# Editing a minibinder against a CsbD family protein

The target is a bacterial CsbD family protein, or possibly one domain of it.

Target sequence: MNTDVVQGRWNEIRGSVKANWNKLTDDDLNEIAGRLHELEGHLQNRYGWPRAEARDSVSIFLRSIKL

The starting binder has 89 residues: SDDSLEEIEARFEKAFNAAKDPNAPSSARSALYRAFYRLFDAYEAAGDKEAIKKLLEKIKKQYKEAKKQGNEEGIPLFKQLANFLEANQ

The two are predicted to dock like this:
Amino acid sequence: MNTDVVQGRWNEIRGSVKANWNKLTDDDLNEIAGRLHELEGHLQNRYGWPRAEARDSVSIFLRSIKL
Amino acid sequence: SDDSLEEIEARFEKAFNAAKDPNAPSSARSALYRAFYRLFDAYEAAGDKEAIKKLLEKIKKQYKEAKKQGNEEGIPLFKQLANFLEANQ
């Protein structure tokens, strides 16, 4: 799934994002605005994950929501 | 050369046991994601829906265990693996 699809449907999926990663705040979600690289960066910050783990977490989430 | 299903299962089991530890390093969780996809793909390719159901039950059990342990890193990990299986069965 590419970043354009996520950006175009952000309002549909942001609730699922917050439910999946409960350390993300509404301000985080507003800053992310559906951009996958921003999501990875905010996860690194909130969870203290290396980039690779944040990427793994995002990858499996996107495969689960079937946009 | 392709790995056998037995090798794929063994690699998953090893990664699963390492990653479920509340003190597991990030590299152990990353290894579990990779081993998990490989195992799921092997079961799906075989059409083995029962193996996928058993895998889901194992993951859901570990999610509950992670919550009981206060395993902050395991909670999102096992939740996401279970969500993936539910979405793809």

The target's site is mostly helical. Hydrophobic I60 lies between acidic E53 and D56 on one side and R63 and S64 on the other, with W49 and P50 in a nearby loop. The binder meets this surface with helices 2 and 4.

All structures and binding effects here are computed predictions, not laboratory measurements. Each round edits the parent sequence, the best design so far, and only an improvement replaces it.

## Round 1: R11K+D41E

Binder R11, in helix 1, has no steady target contact, while D41, in helix 2, grazes target R63. Which way does R11K+D41E move binding?

Prediction: Upward, and both edits enter the parent sequence. Neither new residue steadily touches the target, so any benefit seems indirect. Binder Y33 gains a hydrogen bond to target S57 and binder R34 a salt bridge to target D56, while binder Y37 loses its bond to the target's I60 backbone.

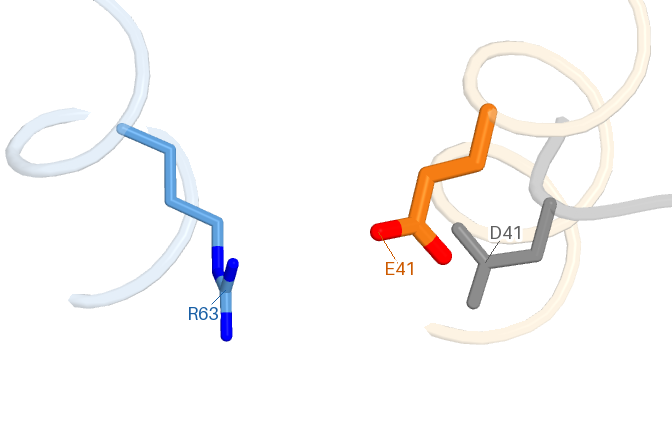
D41E is shown with target R63, with the old side chain gray, the new one orange and the target blue. The close-ups each come from a single predicted structure, whose polar contacts are dashed; the text follows the consensus of the predictions, so the two can differ.

## Round 2: Y37F+K79S

Binder Y37, in helix 2, rests against target I60 and R63, hydrogen bonding to the latter. Binder K79, in helix 4, brushes target A19 and N22. Is Y37F+K79S favourable or unfavourable?

Prediction: Strongly unfavourable. F37 keeps the packing but lacks the bonding hydroxyl, and S79 has no steady contact. The links to target S57 and D56 gained in round 1 also disappear. Lost polar contacts may explain the decline.

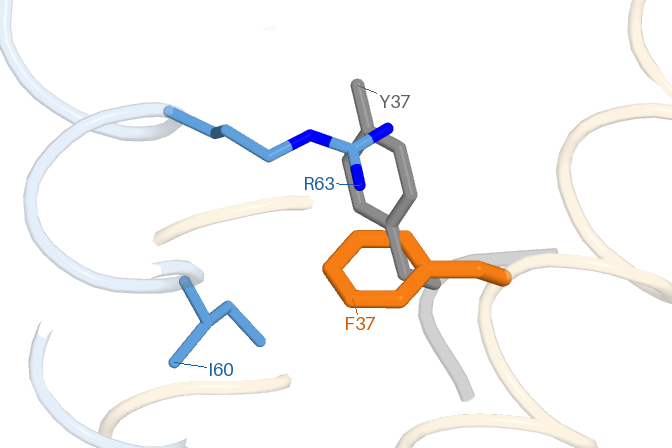
Y37F is shown with target I60 and R63.

## Round 3: R34V+Y37F+E73L

In binder helix 2, R34 pairs with target D56 and Y37 bonds to target R63. In helix 4, E73 bonds to target W49. Does binding drop with R34V+Y37F+E73L?

Prediction: Yes, sharply. V34 loses the salt bridge, F37 keeps only its packing, and L73 just skims target W49. Nonpolar side chains cannot replace these bonds, a plausible cause.

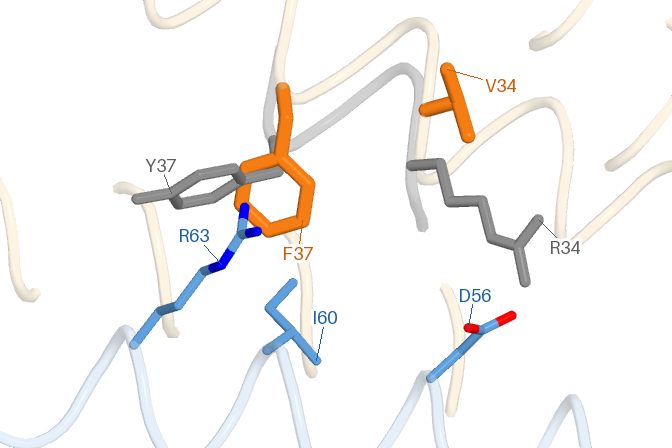
Y37F and R34V appear with target D56, I60 and R63.

## Round 4: S26Q

Binder S26, in helix 2, sits against target P50 and hydrogen bonds to target E53. Is S26Q harmful or helpful to the complex?

Prediction: Very harmful. No reliable bound arrangement emerges. Glutamine can also hydrogen bond, so its greater length is the likely problem.

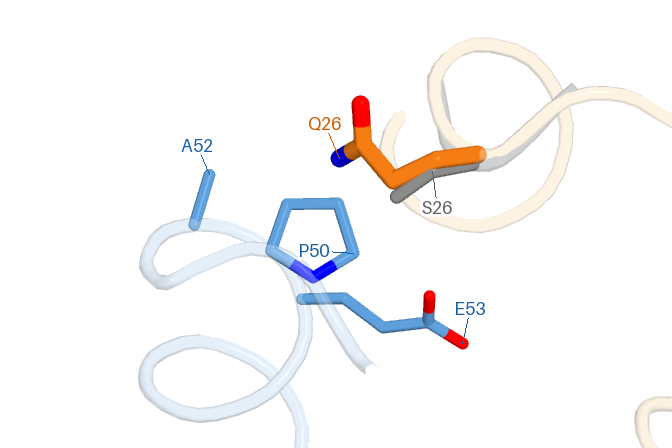
S26Q is shown with target P50, A52 and E53.

## Round 5: Y33F+Y37N

Binder Y33, in helix 2, lies across target D56, S57 and I60, and binder Y37 covers target I60 and R63. Would Y33F+Y37N make a stronger or weaker binder?

Prediction: Much weaker, and the binder cannot be placed with confidence. Removing the hydroxyl at 33 and the ring at 37 probably sacrifices both hydrogen bonding and packing.

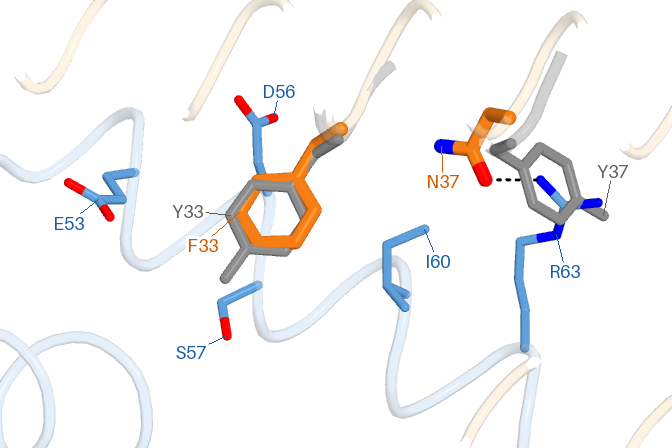
Y33F and Y37N appear with target E53, D56, S57, I60 and R63.

## Round 6: E73A

Binder E73 hydrogen bonds to target W49 but lies near the like charge of target E53. In which direction, if any, does E73A shift binding?

Prediction: No clear shift, so the parent sequence stays. A73 has no steady contact. Relief of charge repulsion may offset the lost bond.

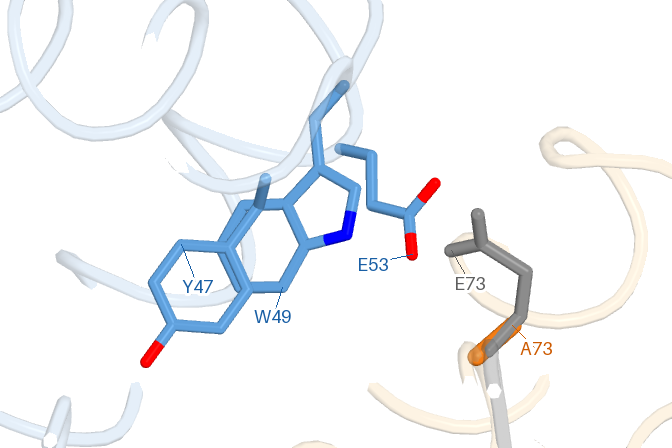
E73A is shown with target Y47, W49 and E53.

## Round 7: S26I+E73L+Q80R

Binder S26 and E73 bond to target E53 and W49, respectively. Binder Q80, in helix 4, nestles among target N20, S57 and I60, bonding to the serine's backbone and side chain. Is S26I+E73L+Q80R favourable or unfavourable?

Prediction: Highly unfavourable. No dependable complex is found. Extra bulk at 26 or 80 may crowd the interface, though these effects cannot be separated.

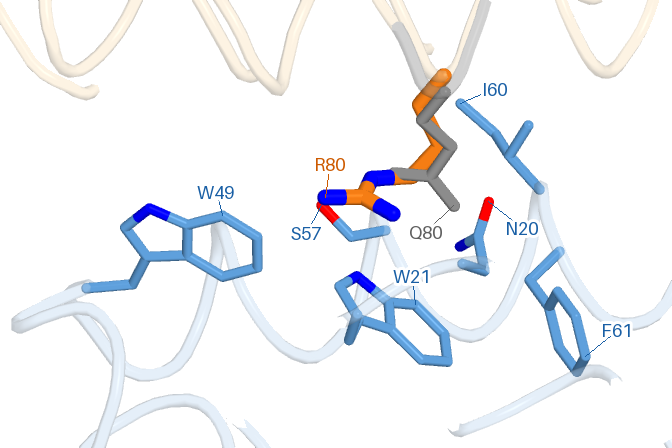
Q80R is shown with target N20, W21, W49, S57, I60 and F61.

## Round 8: S30Q+Y37R

Binder S30, in helix 2, hydrogen bonds to target D56, while binder Y37 engages target I60 and R63. Does binding drop with S30Q+Y37R?

Prediction: Yes, it drops. Q30 leans on target A52 and E53 instead of making that bond. R37 still reaches target I60 but brings positive charge near target R63, which probably repels it.

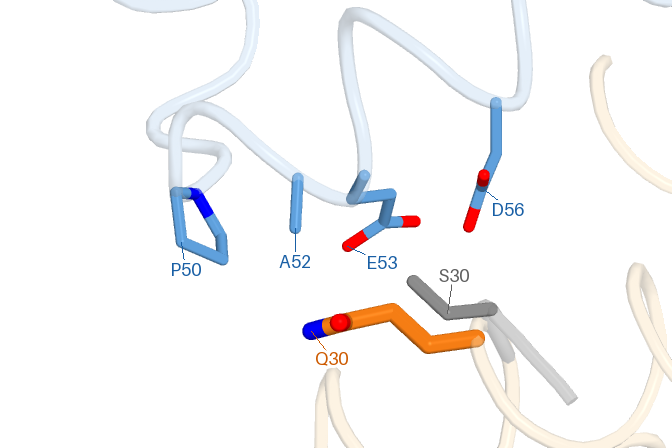
S30Q is shown with target P50, A52, E53 and D56.

## Round 9: F84N

Binder F84, in helix 4, presses against target I60, R63 and S64. Does F84N harm or help the complex?

Prediction: It harms it greatly. N84 still touches target I60 and S64 and bonds to the I60 backbone, but loses target R63. A hydrogen bond apparently cannot replace the ring's broad nonpolar surface.

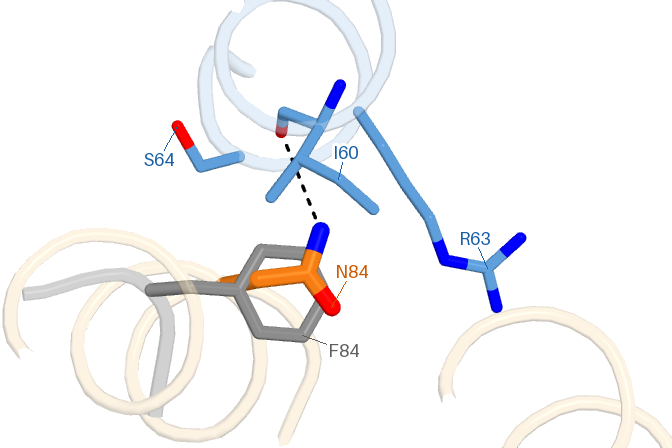
F84N is shown with target I60, R63 and S64.

## Round 10: Y33M+F84W

Binder Y33 and F84 both touch target I60, and Y33 also bonds to target S57. Is the Y33M+F84W variant a stronger or weaker binder?

Prediction: Far weaker, with no trustworthy placement. Methionine lacks the ring and hydroxyl, and tryptophan may be too large, suggesting that hydrophobicity alone is insufficient.

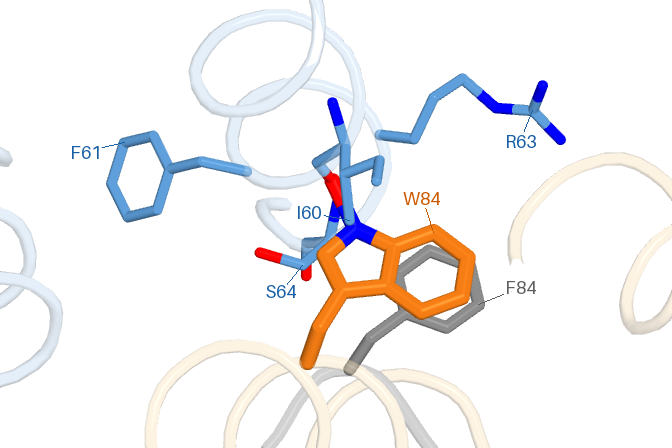
F84W is shown with target I60, F61, R63 and S64.

## Round 11: R29Y+R34N+F84Q

In binder helix 2, R29 and R34 form salt bridges with target E53 and D56, respectively. Binder F84 covers target I60, R63 and S64. Which way does R29Y+R34N+F84Q move binding?

Prediction: Steeply downward, leaving the bound geometry uncertain. Losing both charge pairing and the ring at 84 is a likely cause.

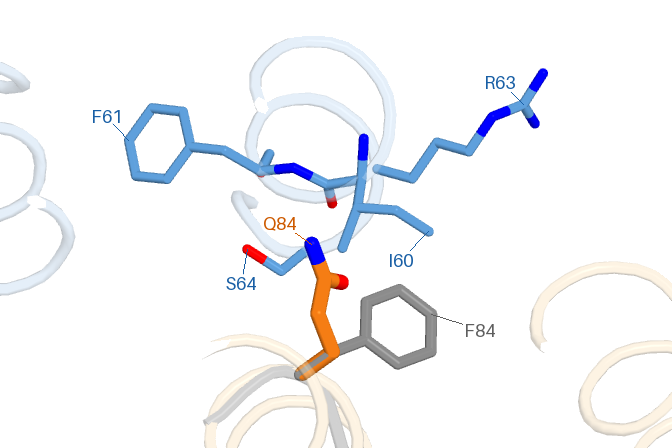
F84Q, laid onto the parent's pose, appears with target I60, F61, R63 and S64.

## Round 12: R29L+R34V

Binder R29 and R34 pair with the target's acidic E53 and D56. Is R29L+R34V favourable or unfavourable?

Prediction: Very unfavourable. No convincing complex forms, even with binder F84 intact. The acidic patch seems to need positive partners, though neither arginine is tested alone.

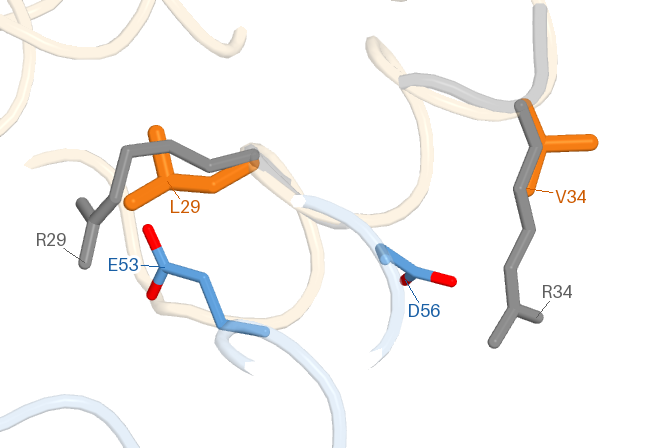
R34V and R29L, laid onto the parent's pose, appear with target E53 and D56.

## Round 13: D2N+A82L+A87I

Binder D2, in a loop, and A82, in helix 4, have no steady target contact. Further along that helix, A87 grazes target S64 and K66. Does binding drop with D2N+A82L+A87I?

Prediction: No, it climbs, and all three edits join the parent sequence. I87 settles against target S64, while N2 and L82 stay off the interface. Fuller packing may help, but no edit can be credited alone.

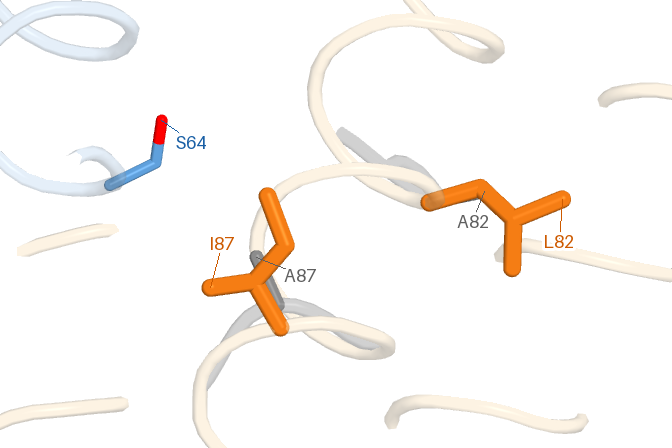
A87I and A82L appear with target S64.

## Round 14: N88M

Binder N88, in helix 4, lightly contacts target R63, S64 and K66. Is N88M harmful or helpful?

Prediction: Helpful, and it is carried forward. M88 only brushes target R63 and S64, and binder K79 loses a bond to the target's A19 backbone, so contacts do not explain the gain. Methionine's greater preference for helices might contribute.

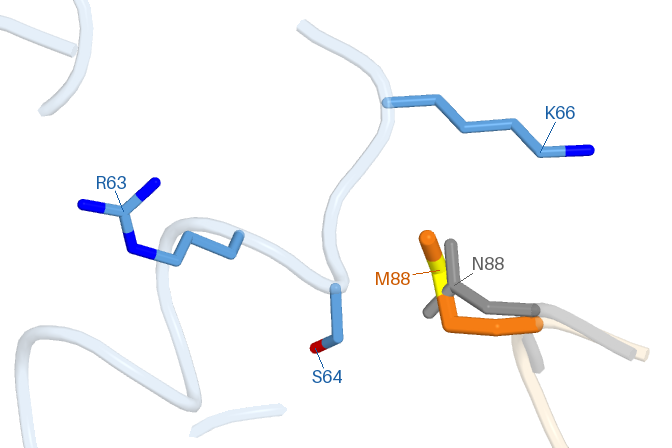
N88M is shown with target R63, S64 and K66.

## Round 15: P76N+Q80F+M88Q

In binder helix 4, P76 rests on target Y47 and W49, Q80 bonds to target S57, and M88 skims target R63 and S64. Would P76N+Q80F+M88Q bind more strongly or more weakly?

Prediction: Far more weakly. N76 only grazes target Y47. F80 adds contact with target W21 and F61 but cannot bond to S57, while Q88 bonds to target K66 and the S64 backbone. The losses apparently outweigh these additions.

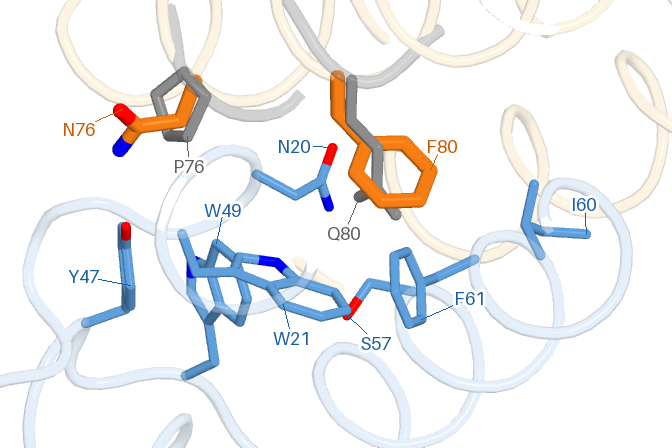
Q80F and P76N appear with target N20, W21, Y47, W49, S57, I60 and F61.

## Round 16: G70K+P76A

Binder G70, in a loop, has no steady target contact, and binder P76 meets target Y47 and W49. In which direction does G70K+P76A take binding?

Prediction: Downward. A76 keeps target Y47 but loses W49, and K70 finds no partner. Proline may fit these aromatic rings better, or the loop may need glycine's flexibility.

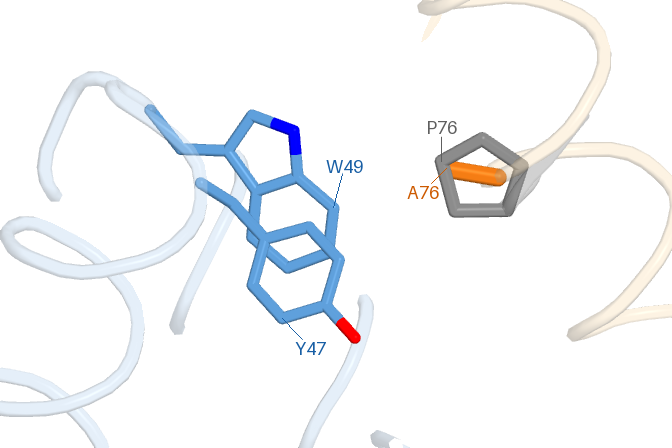
P76A is shown with target Y47 and W49.

## Round 17: Y33A+Q80L

Binder Y33 and Q80 both touch target I60 and hydrogen bond to target S57. Is Y33A+Q80L favourable or unfavourable?

Prediction: Unfavourable. A33 scarcely reaches target D56 and I60, while L80 lies against target W21, S57, I60 and F61. This nonpolar contact probably cannot repay the lost ring and hydrogen bonds.

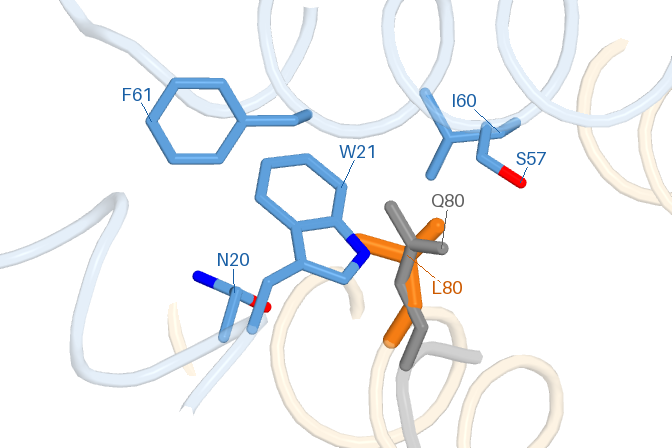
Q80L is shown with target N20, W21, S57, I60 and F61.

## The final design

The best design comes from round 14 and carries D2N+R11K+D41E+A82L+A87I+N88M. It is predicted to bind far better than the start, with a confidently modelled interface.

Final sequence: SNDSLEEIEAKFEKAFNAAKDPNAPSSARSALYRAFYRLFEAYEAAGDKEAIKKLLEKIKKQYKEAKKQGNEEGIPLFKQLLNFLEIMQ

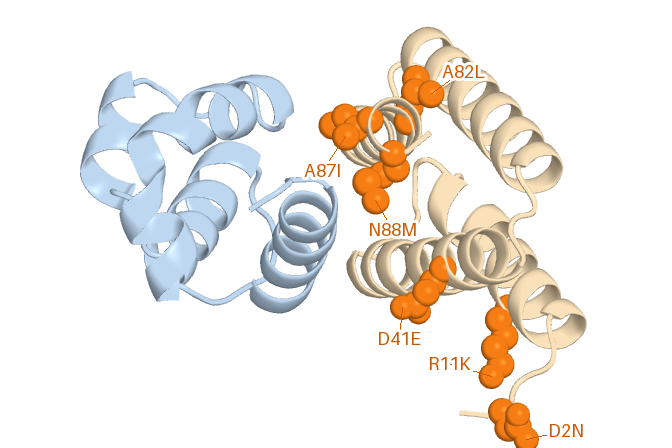
The final complex shows the target in pale blue, the binder in pale orange and side chains changed from the start as orange spheres.

## What this target wants

The predictions favor surrounding target I60 with binder Y33, Y37 and F84, with hydrogen bonds from binder Y33 and Q80 to target S57 and from binder Y37 to target R63. Facing target E53 and D56, they favor arginines at binder positions 29 and 34 and small, polar serines at 26 and 30. Binder P76 appears to suit target Y47 and W49. Among these positions, only 26 and 84 are tested singly, so the other preferences are less certain.

The predictions disfavor lengthening binder S26, replacing F84 with a small polar residue, removing both arginines, or trading polar links for hydrophobic bulk. Binder E73 appears dispensable. The predicted gains come from variants that preserve the central contacts and edit elsewhere, including those placing nonpolar side chains at binder positions 87 and 88.